# Designing a minibinder against competence protein TfoX

The target was competence protein TfoX from Alphaproteobacteria, possibly a single domain of it.

Target sequence: MSVRPETRDYILDQLSAAGDVSARRMFGEMGLYCDGKFVGVICNDELFFKQTEQGRAFLPRLGLRPPYPGAHPYLHVTGDVLEDAGRAAELLKITTAALPMPPPRRPSRRKRAIRSEGEPSA

Starting minibinder: QVSEDAVREAWGYLSPRNRRRVRRLADRLGVSALEALRRILESPLYQVMLSRARSEREAREALERFADKPEDFFPEIEDIFGADAFSPPQ

Predicted starting complex, target first:
Amino acid sequence: MSVRPETRDYILDQLSAAGDVSARRMFGEMGLYCDGKFVGVICNDELFFKQTEQGRAFLPRLGLRPPYPGAHPYLHVTGDVLEDAGRAAELLKITTAALPMPPPRRPSRRKRAIRSEGEPSA
Amino acid sequence: QVSEDAVREAWGYLSPRNRRRVRRLADRLGVSALEALRRILESPLYQVMLSRARSEREAREALERFADKPEDFFPEIEDIFGADAFSPPQ
């Protein structure tokens, strides 16, 4: 696992003023959520937010970096920004407000016709 | 692009529980279960996890972990790697 529990907990605490902030495992990394929206990732104990025009305008000194090879660039939220919980939470609040609502996570009925060809039995 | 033979081999490594999860992903995508698995195997995130594996056993364990909750992370993968992360190559 590339994200220590202590780092996860610290990040969640520092960001808590932004809203309902949580993290979920993503194959050894963490997906970061705020008010039900996917807002970023924690990768190798480093924090990344999805870039938005509003977030870049709020903290223009933050650089962009892909959290994974081949990924889109995210805002790299450095330790000095994260140490200032008020600033970090405000950036997350701005980011969350700028992002669209996620689609509902429920079963789809679209499927059926092609399932049989490629579905071996259990 | 991952070959059909490689996809069928990977399907054989999945637990029955994770085969059901891949089938649910396939339903959401409107494709066959093997096509859904192929998209998982070709995803940039799985490829990053695979690059960290130091043995065939670790690679199989990575596949099992990725398949454990694919529907929970599918939109996030598109957000990280782009809208065509699970589309066939053109």

All structures and outcomes here were predicted by a structural model, and none was verified by experiment.

## Binder helix 5 and the rest of the scaffold

Step 1 applied p.Arg28Leu/p.Ser32Gln/p.Glu76Phe to binder helix 2, a loop and helix 5. The starting design, the initial running best, could not be placed reliably on the target, so its residues had no known partners. The predicted effect was negative. The variant's placement was also uncertain, leaving no contacts to explain this.

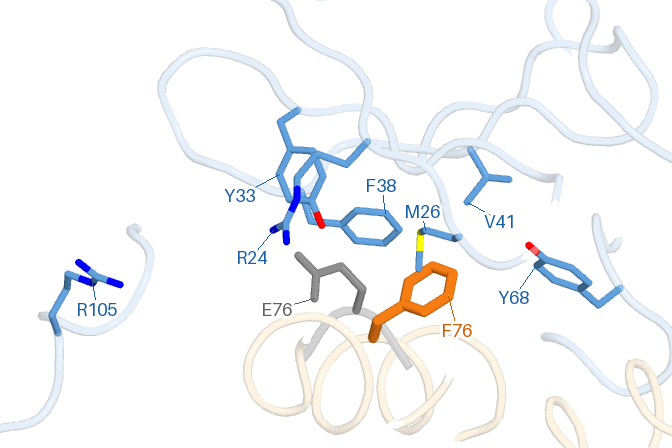
Binder p.Glu76Phe with target Met26, Tyr33, Phe38 and Arg105, the old side chain gray, the new one orange and target residues blue. Throughout, dashed lines are the polar contacts of just the one model drawn; only those that persist from model to model count as bonds in the text.

Step 2, p.Leu29Glu/p.Ser32Leu/p.Ile80Val, added a charge to helix 2, made the loop greasier and shortened a helix 5 side chain. It scored below the start and found no dependable position on the target.

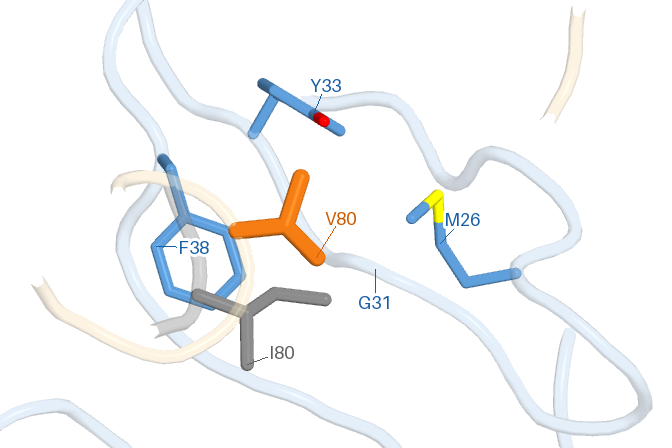
Binder p.Ile80Val with target Met26, Tyr33 and Phe38, the old binder overlaid on the new pose.

Step 3 stayed within helix 5, where p.Phe66Tyr/p.Asp72Ile/p.Glu76Asp added a hydroxyl, removed one acid and shortened another. The variant was inferior by the score, with its docking still unresolved.

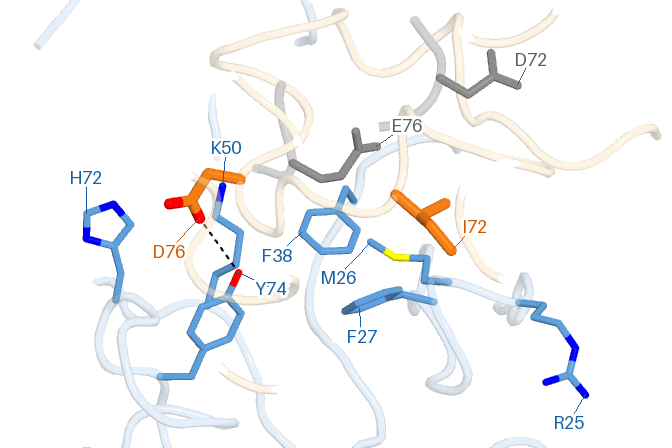
Binder p.Asp72Ile/p.Glu76Asp with target Arg25, Met26, Phe27 and Phe38.

In step 4, p.Arg28Met/p.Leu34Ile/p.Phe81Met placed nonpolar side chains in helices 2, 3 and 5. The predicted effect was negative, and no trustworthy interface emerged.

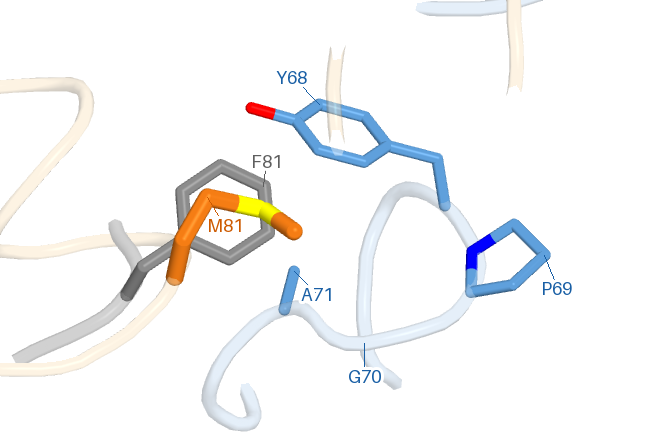
Binder p.Phe81Met with target Tyr68, Pro69, Gly70 and Ala71.

Step 5, p.Arg52Met/p.Glu76Asp, removed a positive charge from helix 4 and shortened the helix 5 glutamate. This pair scored below the start and left the binder's position uncertain.

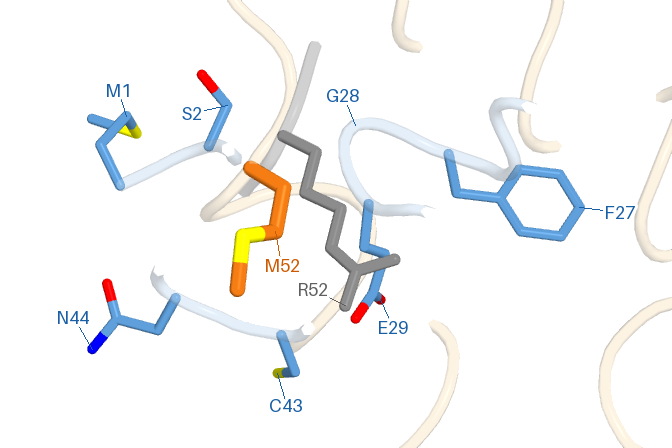
Binder p.Arg52Met with target Ser2, Phe27 and Glu29, the old binder overlaid on the new pose.

Step 6 introduced p.Lys69Glu/p.Pro70Glu/p.Phe81Met at three helix 5 positions, none with established contacts. The predicted effect was strongly positive, and this became the running best. The binder now had a defined pose. Its Glu69 lay against target Phe27 and hydrogen-bonded to that residue's backbone, its Glu70 grazed the same residue, and its Met81 rested on target Gly70 and Ala71. An acid may have suited the nearby target arginines better than lysine, and removing proline may have steadied the helix. No mutation could take sole credit, and Met81 had not been enough in step 4.

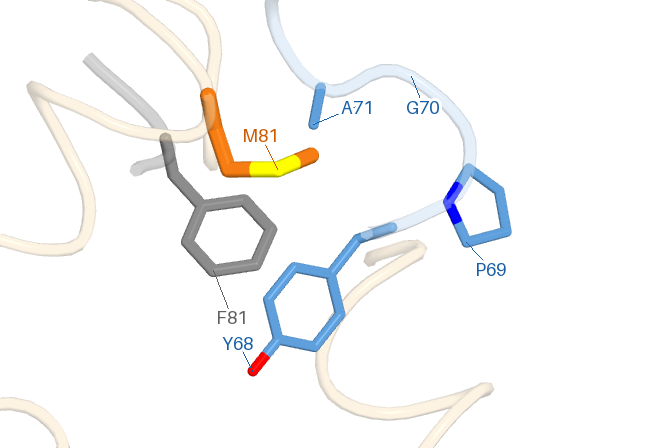
Binder p.Phe81Met with target Tyr68, Pro69, Gly70 and Ala71.

## Around target Phe27 and the Tyr68–His72 loop

Step 7, p.Glu69Leu, replaced only the glutamate that touched target Phe27 and bonded to its backbone. The variant scored far below the running best and could no longer be placed reliably. Leucine's side chain cannot form hydrogen bonds, which suggested that nonpolar contact alone was insufficient here.

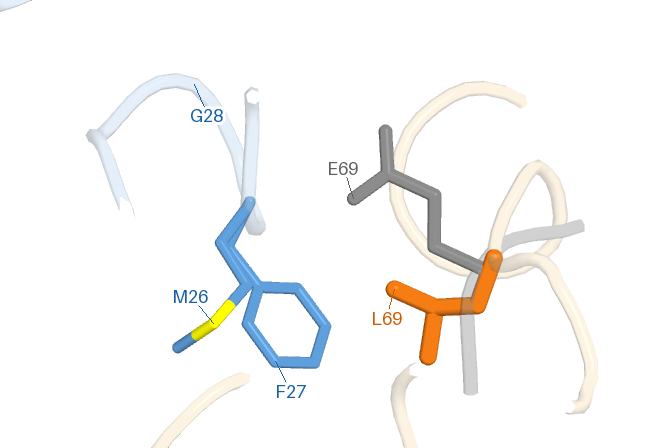
Binder p.Glu69Leu with target Met26, Phe27 and Gly28.

Step 8 combined p.Glu71Asp/p.Ile77Gly/p.Met81Phe. Binder Glu71 had no lasting partner, Ile77 leaned on target Phe27, and Met81 covered target Gly70 and Ala71. By the score the result was far inferior, and the defined pose disappeared. Glycine removes a side chain and tends to weaken helices, making it a plausible but unproven cause.

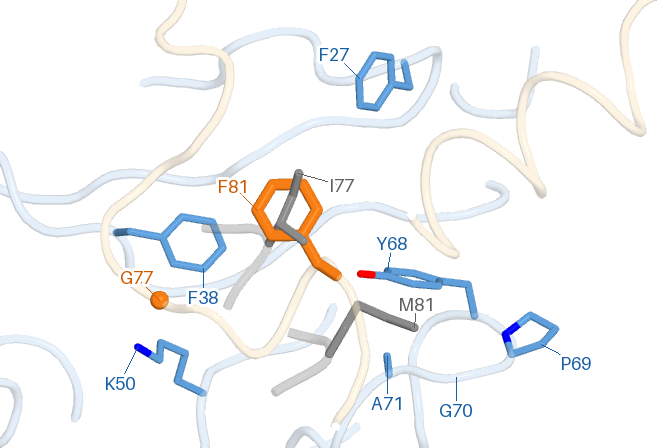
Binder p.Ile77Gly/p.Met81Phe with target Phe27, Tyr68, Gly70 and Ala71.

Step 9, p.Glu71Asp/p.Phe73Tyr, shortened the same free glutamate and altered the ring that lay along target Arg24, Arg25, Met26 and Phe27. The predicted effect was strongly negative, with no reliable docking. A hydroxyl may have fitted poorly against that strand, although Asp71, shared with step 8, could also have been responsible.

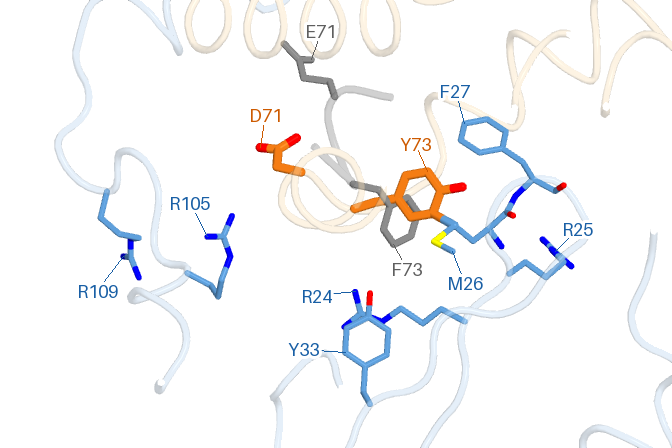
Binder p.Glu71Asp/p.Phe73Tyr with target Arg24, Arg25, Met26 and Phe27.

In step 10, p.Gly82Gln added a side chain to the loop after helix 5, where glycine only brushed target His72. It scored far below the running best, and its placement became uncertain. So faint a contact explained little; perhaps the turn needed glycine's flexibility or small size.

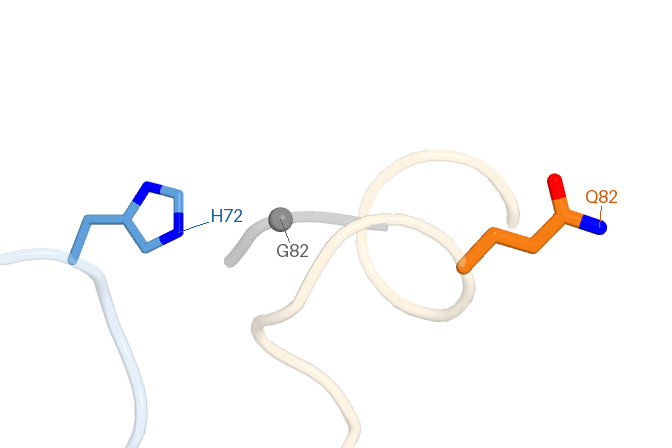
Binder p.Gly82Gln with target His72, the variant overlaid on the earlier design's pose.

Step 11, p.Glu69Trp, put a large aromatic ring in place of the acid bonded to the backbone of target Phe27. This variant was markedly inferior by the score. Tryptophan still touched Phe27, but the hydrogen bond was gone and the binder shifted. Binder Asp68, Asp79 and Ile80 gained contacts with target Arg25, His72 and Val41, respectively. Meanwhile, binder Leu45 and Met49 left target Phe27, and binder Glu76 stopped pressing on target Met26. The gains apparently did not make up for the disruption around Phe27.

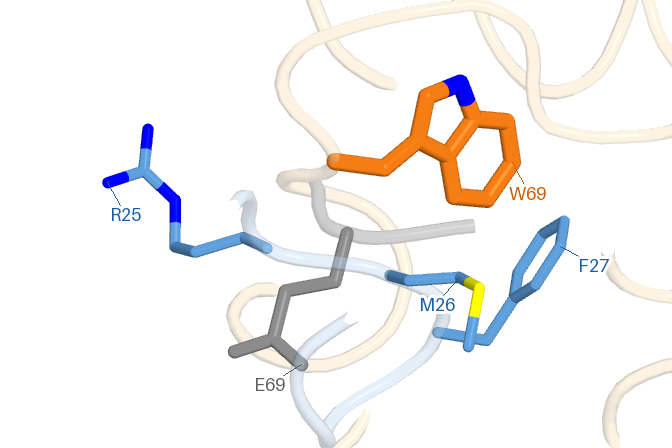
Binder p.Glu69Trp with target Arg25, Met26 and Phe27, the old binder overlaid on the new pose.

## Binder helices 4 and 5, from target Glu29 to Ala71

Step 12 made p.Leu45Met/p.Phe74Arg. Leu45, in helix 4, touched target Phe27 and Tyr68, whereas Phe74, in helix 5, had no stable target contact. The pair scored far above the running best and replaced it. Met45 kept leucine's partners, and Arg74 also lacked a steady one. Elsewhere, binder Asp68 gained a salt bridge to target Arg110, and a backbone hydrogen bond linked binder Asp79 with target His72. Flexible methionine may have let the helices settle better, but the contacts did not show which mutation mattered.

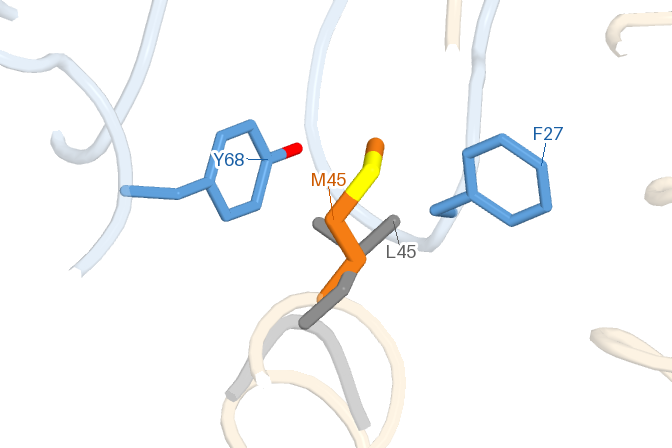
Binder p.Leu45Met with target Phe27 and Tyr68.

In step 13, p.Glu69Arg reversed the charge of the residue bonded to target Phe27. The predicted effect was heavily negative. Arginine still touched Phe27 but bonded to the backbone of target Met26 instead. Binder Val48 reached target Met1, while salt bridges were lost from binder Arg52 to target Glu29 and from binder Asp68 to target Arg110. Together with leucine and tryptophan, this suggested that the site favored a hydrogen-bond acceptor, a role none of the three side chains could fill.

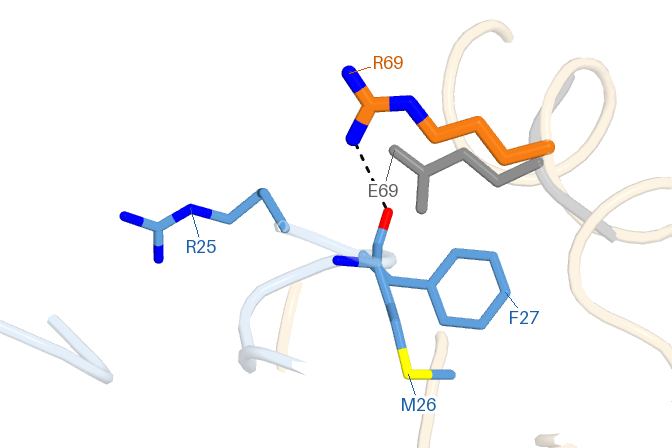
Binder p.Glu69Arg with target Arg25, Met26 and Phe27.

Step 14 was p.Arg52Ala/p.Phe66Ala/p.Met81His. Binder Arg52 touched target Ser2 and paired with target Glu29, Phe66 lay against target Phe27, and Met81 sat on target Gly70 and Ala71. The design was far inferior by the score and had no dependable pose. Two large side chains had been trimmed and a nonpolar one made polar, so the damage may have been cumulative.

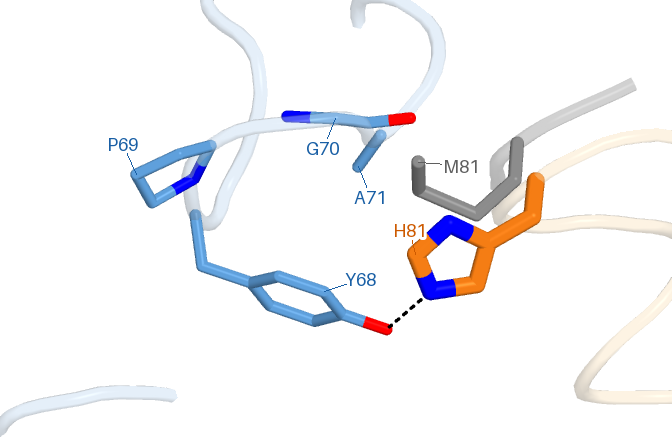
Binder p.Met81His with target Tyr68, Pro69, Gly70 and Ala71.

Step 15, p.Arg52Glu/p.Met81Phe, changed the salt-bridge partner of target Glu29 and the methionine over target Gly70 and Ala71. The predicted effect was about neutral, and the running best stayed. Glu52 sat close to the like charge of target Glu29, but touched target Met1 and hydrogen-bonded to target Ser2 and its backbone. Phe81 kept methionine's partners and added target Tyr68, while binder Pro44 and Val48 gained contacts with target Tyr68 and Glu29, respectively. These additions may have offset the repulsion.

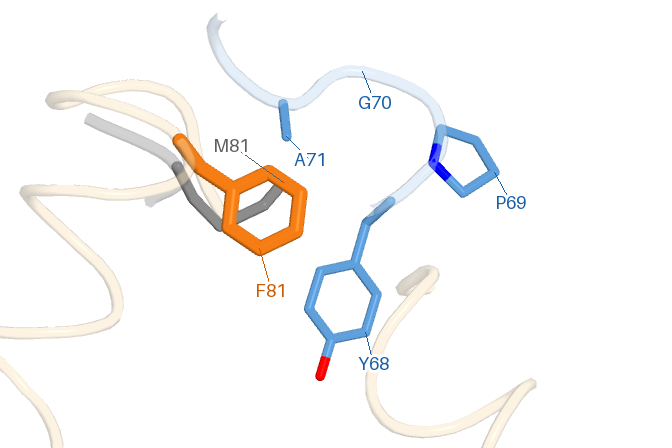
Binder p.Met81Phe with target Tyr68, Pro69, Gly70 and Ala71.

Step 16 tested p.Arg52Tyr alone, again replacing the arginine that met target Ser2 and Glu29. It scored above the running best and was carried forward. Tyrosine lay against both residues and hydrogen-bonded to Glu29. Its ring probably supplied a firmer contact surface while its hydroxyl kept a polar link, so positive charge appeared unnecessary here.

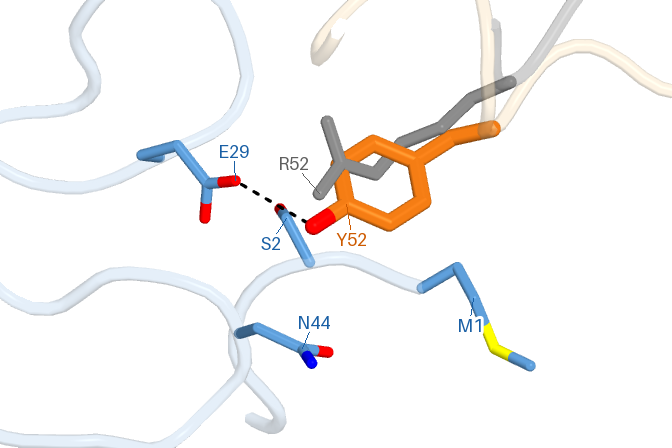
Binder p.Arg52Tyr with target Met1, Ser2, Glu29 and Asn44.

Step 17, p.Met81Val, put a short, branched side chain at the position covering target Gly70 and Ala71. It scored far below the running best. Valine reached only Ala71, and target Pro69 exchanged its contact with binder Pro44 for one with Val48. Since methionine and phenylalanine both spanned Gly70 and Ala71, valine was probably too short.

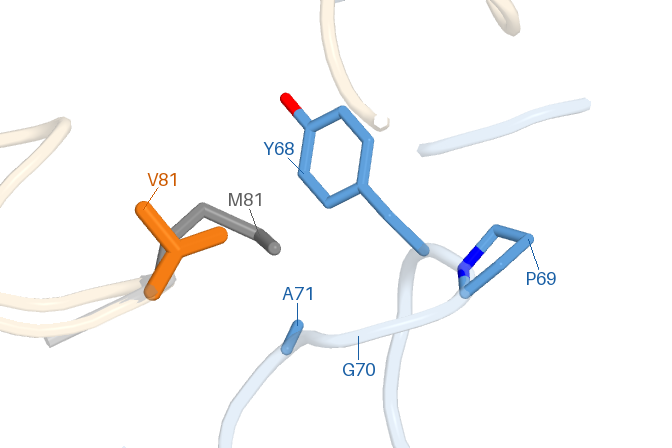
Binder p.Met81Val with target Tyr68, Pro69, Gly70 and Ala71.

## The whole interface

The best design came from step 16 and carried p.Leu45Met/p.Arg52Tyr/p.Lys69Glu/p.Pro70Glu/p.Phe74Arg/p.Phe81Met. It scored far above the start, with a confidently predicted interface.

Final minibinder: QVSEDAVREAWGYLSPRNRRRVRRLADRLGVSALEALRRILESPMYQVMLSYARSEREAREALERFADEEEDFRPEIEDIMGADAFSPPQ

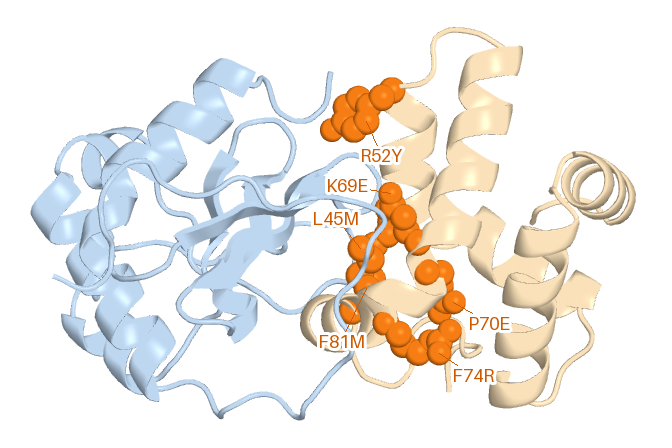
The final complex, with the target pale blue, the binder pale orange and side chains differing from the start as orange spheres.

The predictions favored surrounding target Phe27 with nonpolar side chains from binder helices 4 and 5: Met45, Met49, Phe66, Phe73 and Ile77. Beside this cluster, single mutations supported glutamate at binder position 69 for the Phe27 backbone bond, and tyrosine at 52 for target Ser2 and Glu29. Binder position 81 favored a long nonpolar side chain across target Gly70 and Ala71, and position 82 favored glycine.

The modelled interface also placed binder Ile80 against target Phe38, Val41 and Tyr68, and paired binder Asp68, Glu76 and Asp79 with target Arg110, Arg105 and Lys50, respectively, although none of these was tested alone.

The predictions argued against leucine, tryptophan or arginine at binder position 69, valine at 81 and glutamine at 82. With less certainty, because those mutations came in groups, they also disfavored trimming binder Phe66 or Ile77 and adding a hydroxyl to Phe73.